The target is bacterial ATP synthase subunit F.

Target sequence: MNKIYLIGDMHTVSAFRLAGVAGVVSDKTGVADCLEDVIAKGDAGIVAITSELAREIQEKITAMALSGALPVIVEIPGIDDAEGFGMSALGYVSEALGIAL

Starting minibinder sequence: SIKSAILSLVEEFAESTSKNPLAKEEYRKVVKDLEELPEDDPDKILKIIASNFKEFLKNPDKFPNPKVAKAVGIGFIIELKAVLELKKREERKQ

All structures here are predictions, and every effect on binding is computed from them rather than measured.

The first mutant of the binder is p.Ser16Ala/p.Glu85Leu. In the starting design, our initial reference, Ser16 in helix 1 rests against target Val21, and Glu85 in helix 4 against target Val72. The result is a large predicted loss. Ala16 keeps its contact, but Leu85 only grazes the target strand, and binder Arg89 loses a hydrogen bond to the backbone of target Ala69. A hydrophobic neighbour, it seems, does not guarantee that leucine will fit.

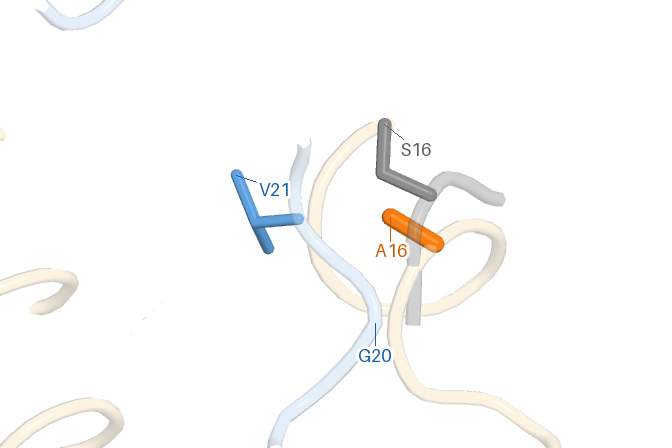
Binder mutation p.Ser16Ala beside target Gly20 and Val21, with the old side chain in gray, the new one in orange and target residues in blue. In every panel, a dashed line is a polar contact in that particular model; the description keeps to bonds found in a majority of the models.

Next comes p.Phe53Leu/p.Glu85His. Phe53, in helix 3, lies against target Phe85, Ala89 and Val93, while the binder's Glu85 meets target Val72. This mutant is predicted to bind worse. His85 touches target Ala65 as well as Val72, but Leu53 no longer reaches target Phe85. Losing that contact between aromatic rings is a plausible cost, though the histidine may share the blame.

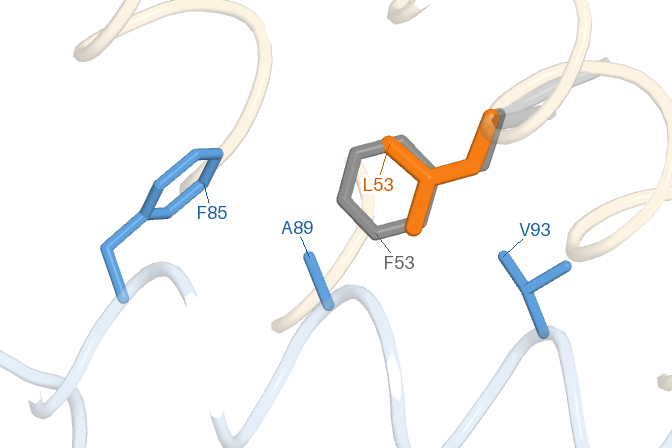
Binder mutation p.Phe53Leu with target Phe85, Ala89 and Val93.

In p.Ala71Tyr/p.Leu84Thr, both changes fall in helix 4, where Ala71 sits against target Ala15 and Phe16, and Leu84 against target Tyr92. By the model, the mutant is less likely to bind. Tyr71 contacts target Phe16, Ala19 and Val21, binder Val68 loses target Ala19, and Thr84 finds no steady partner. The large ring may crowd its neighbours, and threonine may be too short to replace leucine.

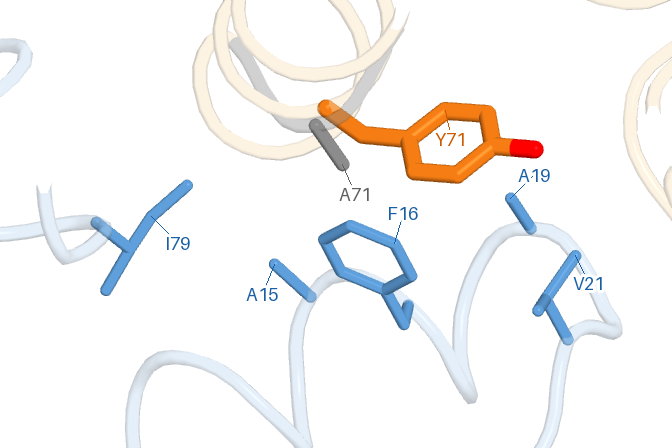
Binder mutation p.Ala71Tyr among target Ala15, Phe16, Ala19 and Val21.

The mutant p.Ile78Val/p.Arg89Lys makes two conservative swaps in helix 4. Ile78 nestles against target Ala48, Val74 and Ile76, and Arg89 hydrogen bonds to the backbone of target Gly68 and Ala69. Predicted binding is far worse. Val78 only skims the target's strands, while Lys89 stays beside Gly68 without the hydrogen bonds. Valine probably leaves a gap, and lysine lacks the branched head that lets arginine bridge backbone carbonyls.

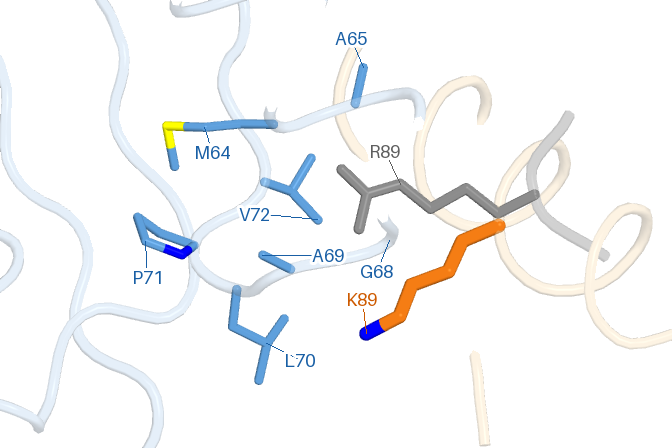
Binder mutation p.Arg89Lys by the target segment containing Ala65, Gly68 and Ala69.

With p.Val68Ile/p.Ala71Val we move to the early part of helix 4. Val68 touches target Leu18 and Ala19, and Ala71 touches target Ala15 and Phe16. This is a predicted gain, and the mutant becomes the reference. Both positions keep their partners, Val71 adds target Ala19, and binder Asn20 forms a hydrogen bond to that alanine's backbone. Slightly larger hydrophobic side chains probably fill the space along this target helix more snugly.

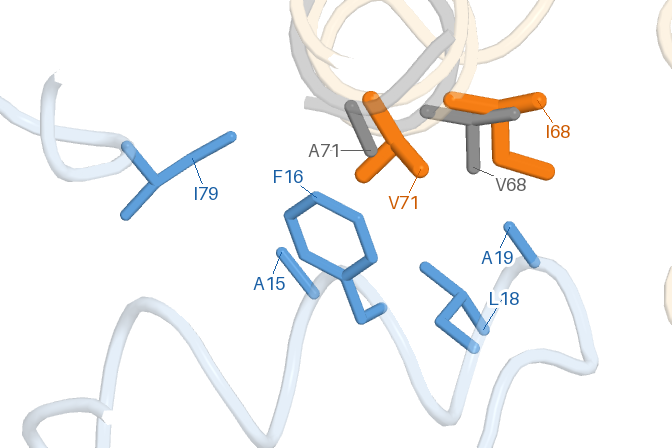
Binder mutations p.Val68Ile/p.Ala71Val with target Ala15, Phe16, Leu18 and Ala19.

On that background, p.Leu57Lys/p.Glu85Gln alters a helix 3 leucine that contacts target Phe85, along with the glutamate beside target Val72. The model finds it much less likely to bind. It cannot place the binder with confidence, so there are no new contacts to read. Putting a charge against a phenylalanine could be costly, but the glutamine's part is unknown.

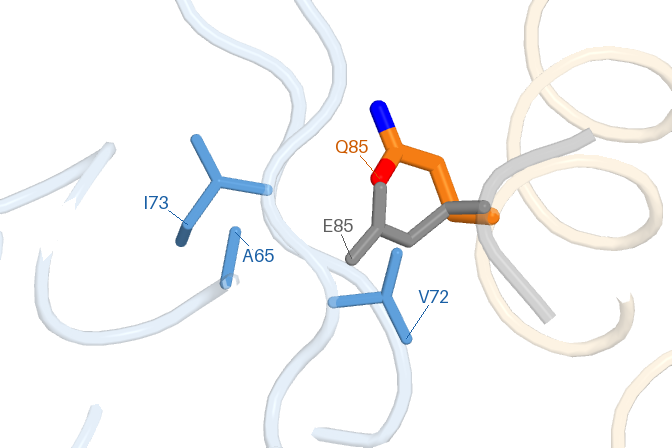
Binder mutation p.Glu85Gln with target Ala65, Val72 and Ile73.

In p.Thr17Ala/p.Phe53Lys, the helix 1 threonine being replaced only brushes target Ala19 and Val21, whereas Phe53 leans on target Phe85, Ala89 and Val93. A large predicted loss follows. Ala17 remains marginal, Lys53 makes no lasting contact, and binder Lys54 loses target Val93. This hydrophobic patch probably offers nothing to compensate a charged group for leaving water.

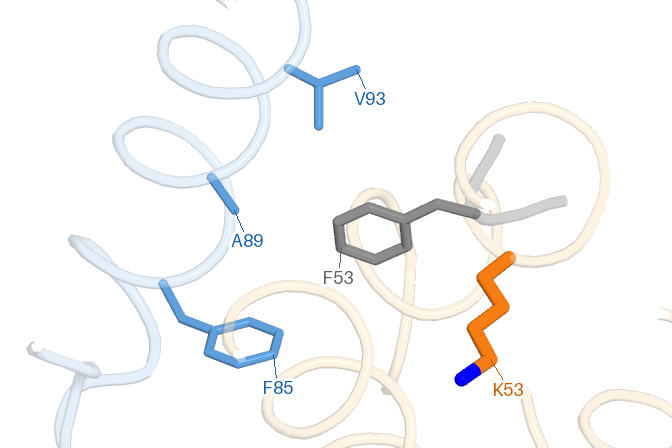
Binder mutation p.Phe53Lys with target Phe85, Ala89 and Val93.

The pair p.Asn20His/p.Ile77Val changes a loop asparagine bonded to the backbone of target Ala19 and a helix 4 isoleucine touching target Pro77, Phe85 and Ser88. Predicted binding is about the same, so the reference stands. His20 hydrogen bonds to the backbone of target Leu18 and rests on Ala19, while Val77 meets target Phe85 and Tyr92. These new contacts may offset those lost here and elsewhere along helix 4.

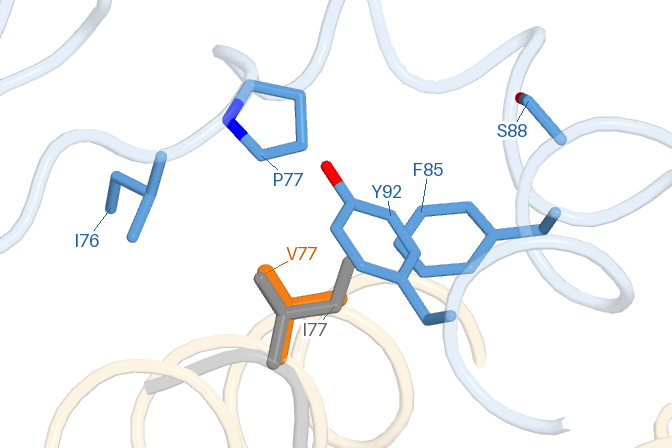
Binder mutation p.Ile77Val among target Pro77, Phe85, Ser88 and Tyr92.

Two glutamates are replaced in p.Glu12Leu/p.Glu85Arg: Glu12 in helix 1, next to target Ile4, and Glu85, next to target Val72. The mutant is predicted to bind far worse. Both new residues keep those partners, so the local contacts do not explain it. Elsewhere, binder Leu9 loses target Ile46 and binder Phe53 loses target Phe85, suggesting a wider shift in the fit.

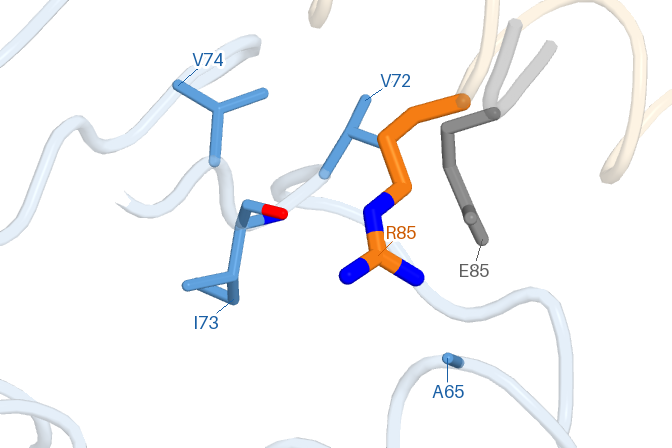
Binder mutation p.Glu85Arg beside target Ala65, Val72, Ile73 and Val74.

Now consider p.Ser16Asp/p.Lys81Val. Ser16 adjoins target Val21, while Lys81 in helix 4 lies along target Val74, Glu75 and Tyr92 and hydrogen bonds to the Glu75 backbone. The predicted loss is large. Asp16 bonds to the backbone of target Ala19 as binder Asn20 lets go of it, and Val81 retains only target Val74. Valine has neither lysine's reach nor its amino group, which may account for part of the drop.

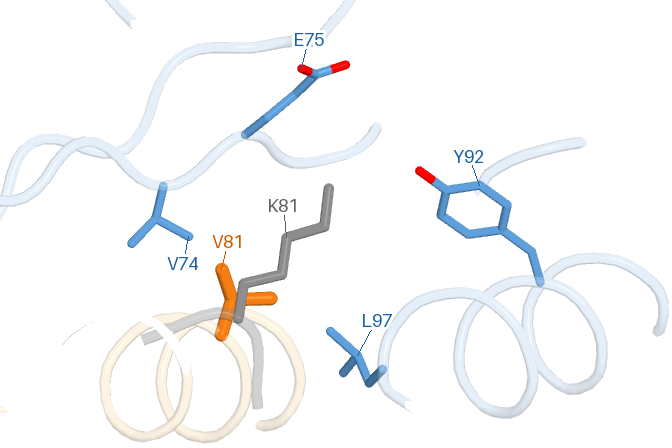
Binder mutation p.Lys81Val with target Val74, Glu75 and Tyr92.

In p.Phe13Tyr/p.Leu86Phe, the original Phe13 of helix 1 sits against target Ile4 and Val21, and Leu86 of helix 4 just reaches target Val72. This mutant is much less likely to bind, by the model. Phe86 makes fuller contact with Val72, but Tyr13 loses Ile4, and the hydrogen bond from binder Asn20 disappears. The added hydroxyl may be unwelcome among nonpolar side chains, although the bulk at position 86 could also matter.

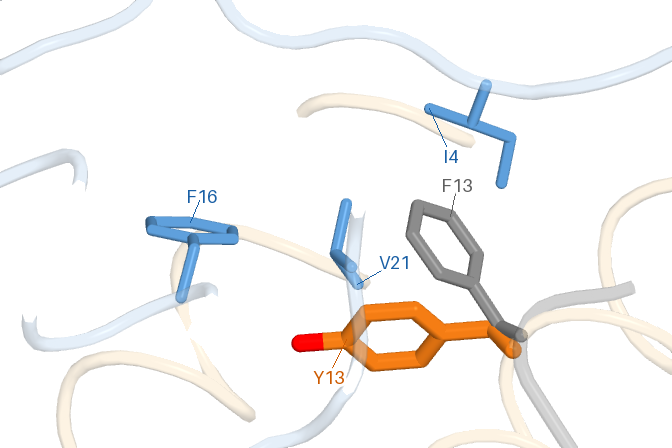
Binder mutation p.Phe13Tyr near target Ile4, Phe16 and Val21.

The mutant p.Ser51Asp/p.Val71Ala changes a helix 3 serine that grazes target Leu97 and restores alanine where Val71 touches target Ala15, Phe16 and Ala19. It is predicted to bind worse. Asp51 has no steady partner, Ala71 falls short of Ala19, and binder Asn20 again loses its hydrogen bond. The contacts that arrived with valine leave with it, which supports a role for its extra bulk, though the aspartate could contribute.

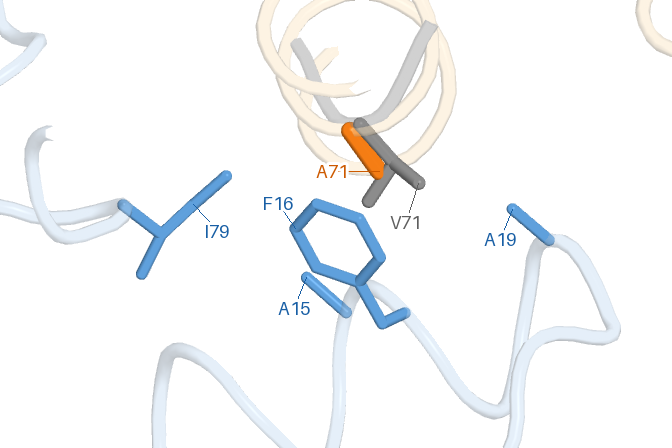
Binder mutation p.Val71Ala with target Ala15, Phe16 and Ala19.

Next, p.Phe53Asn/p.Arg89Glu replaces the ring facing target Phe85, Ala89 and Val93, and the arginine bonded to target Gly68 and Ala69. The outcome is a large predicted loss, and the model yields no reliable arrangement of the complex. Chemistry suggests a problem at each site: asparagine is small and polar for a hydrophobic patch, and glutamate cannot donate hydrogen bonds to backbone carbonyls.

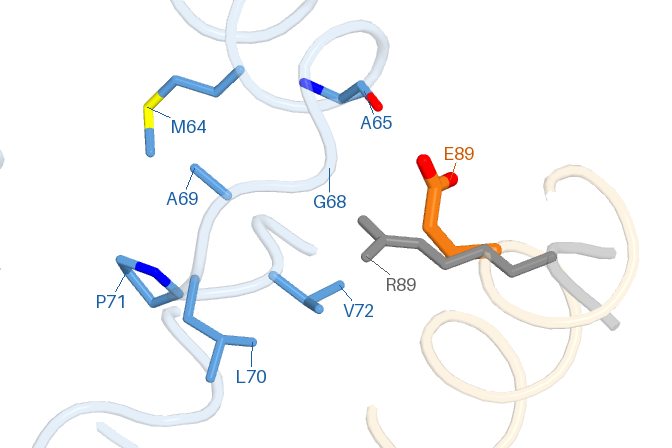
Binder mutation p.Arg89Glu by target Gly68, Ala69 and their neighbours.

With p.Glu12Ser/p.Leu84Ile, the contacts in question are Glu12 with target Ile4 and Leu84 with target Tyr92. Predicted binding is essentially unchanged, and the mutations are not kept. Ser12 only brushes Ile4, and Ile84 makes no consistent contact, so neither original interaction appears essential.

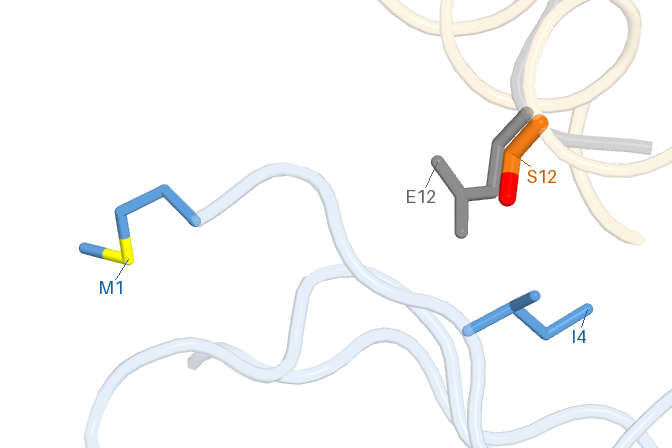
Binder mutation p.Glu12Ser beside target Met1 and Ile4.

Both mutations in p.Glu12Ile/p.Thr17Leu lie in helix 1, where Glu12 meets target Ile4 and Thr17 lightly touches target Ala19 and Val21. By the model, this mutant is about as likely to bind as the reference, which stays in place. Ile12 keeps the Ile4 contact and Leu17 settles against Ala19. These positions may be too peripheral for added hydrophobic surface to count for much.

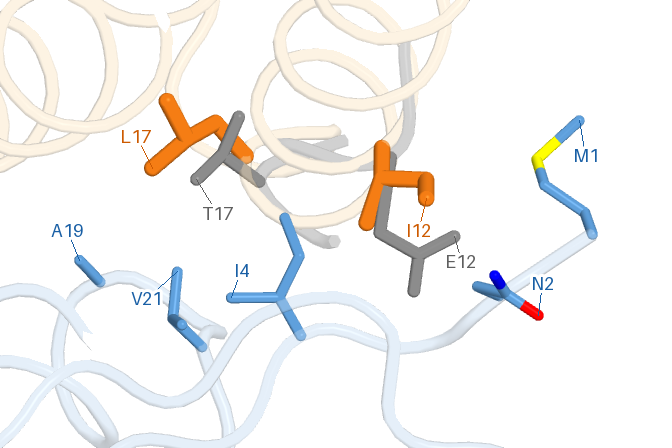
Binder mutations p.Glu12Ile/p.Thr17Leu with target Ile4, Ala19 and Val21.

The mutant p.Lys67Tyr/p.Leu80Tyr puts two tyrosines into helix 4. Lys67 has only glancing contact with target His11 and Ile79, while Leu80 rests on target Tyr92. It is predicted to bind better and becomes the reference. Tyr67 lies against target Ala15 and Ile79. Tyr80 keeps Tyr92, hydrogen bonds to its backbone and also reaches target Ala96. The rings probably cover more of the target, with a hydroxyl adding a polar anchor.

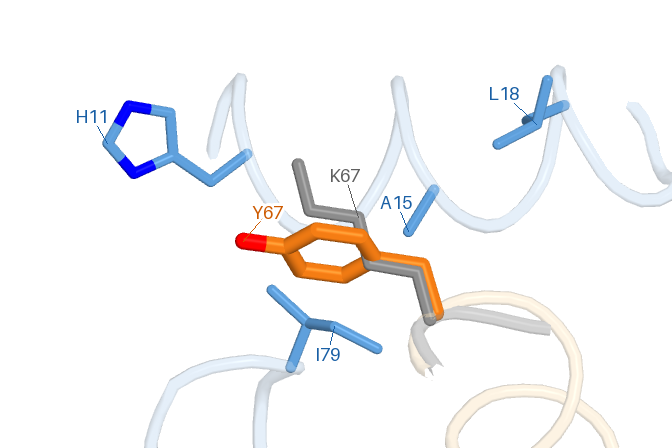
Binder mutation p.Lys67Tyr among target His11, Ala15, Leu18 and Ile79.

In p.Ser8Glu/p.Tyr67Leu, a helix 1 serine that skims target Met1 and Asn2 changes together with the tyrosine against target Ala15 and Ile79. There is no clear predicted gain or loss, and the reference is retained. Glu8 only grazes Asn2, and Leu67 has faint contact with target His11 and Ile79. The ring at position 67 thus looks dispensable, hinting that Tyr80 matters more, though no mutant tests it alone.

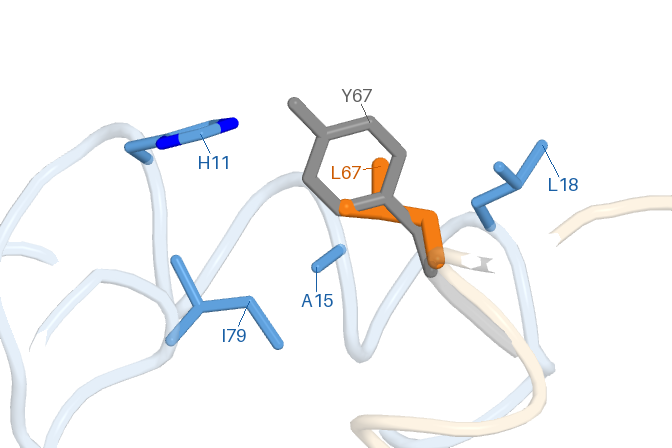
Binder mutation p.Tyr67Leu among target His11, Ala15, Leu18 and Ile79.

The best design overall is p.Lys67Tyr/p.Val68Ile/p.Ala71Val/p.Leu80Tyr. It has a confidently modelled interface and is predicted to bind better than the starting design.

Final sequence: SIKSAILSLVEEFAESTSKNPLAKEEYRKVVKDLEELPEDDPDKILKIIASNFKEFLKNPDKFPNPYIAKVVGIGFIIEYKAVLELKKREERKQ

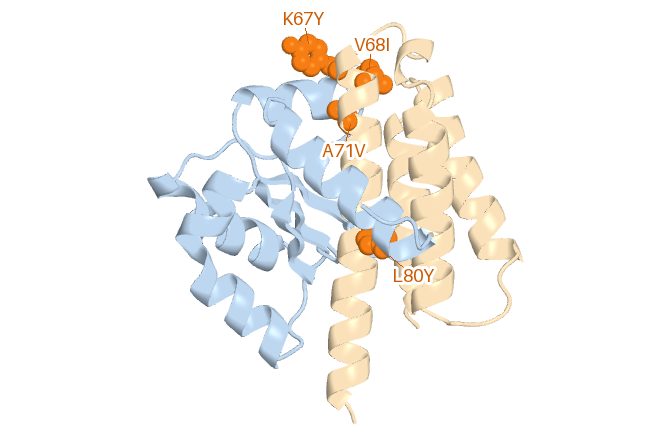
The final complex, with the target in pale blue, the binder in pale orange and side chains that differ from the start as orange spheres.

For this target, the predictions favor a long, closely fitted hydrophobic face on binder helix 4. Ile74, Ile77 and Ile78 form its middle, against target residues including Phe16, Val74, Ile76 and Phe85. Modestly enlarged aliphatic side chains, binder Ile68 and Val71 together, suit the target helix from Ala15 to Ala19, whereas mutants with alanine or tyrosine at 71 fare worse. Binder Tyr80 offers both a ring and a hydrogen bond to target Tyr92. On the flanking helices, the predictions favor keeping nonpolar Phe13, Phe53 and Leu57.

They also favor long side chains that donate hydrogen bonds to the target's backbone, as binder Lys81 and Arg89 do. Binder Glu85 is best left alone, since every mutant replacing it is a predicted loss, although its contacts do not show why. Binder positions 12 and 67 look more forgiving. Because the mutations come in pairs, these assignments are inferences, but the pattern argues against putting polar or charged groups on the hydrophobic patches, shortening binder Ile78, or giving up the backbone hydrogen bonds made from positions 81 and 89.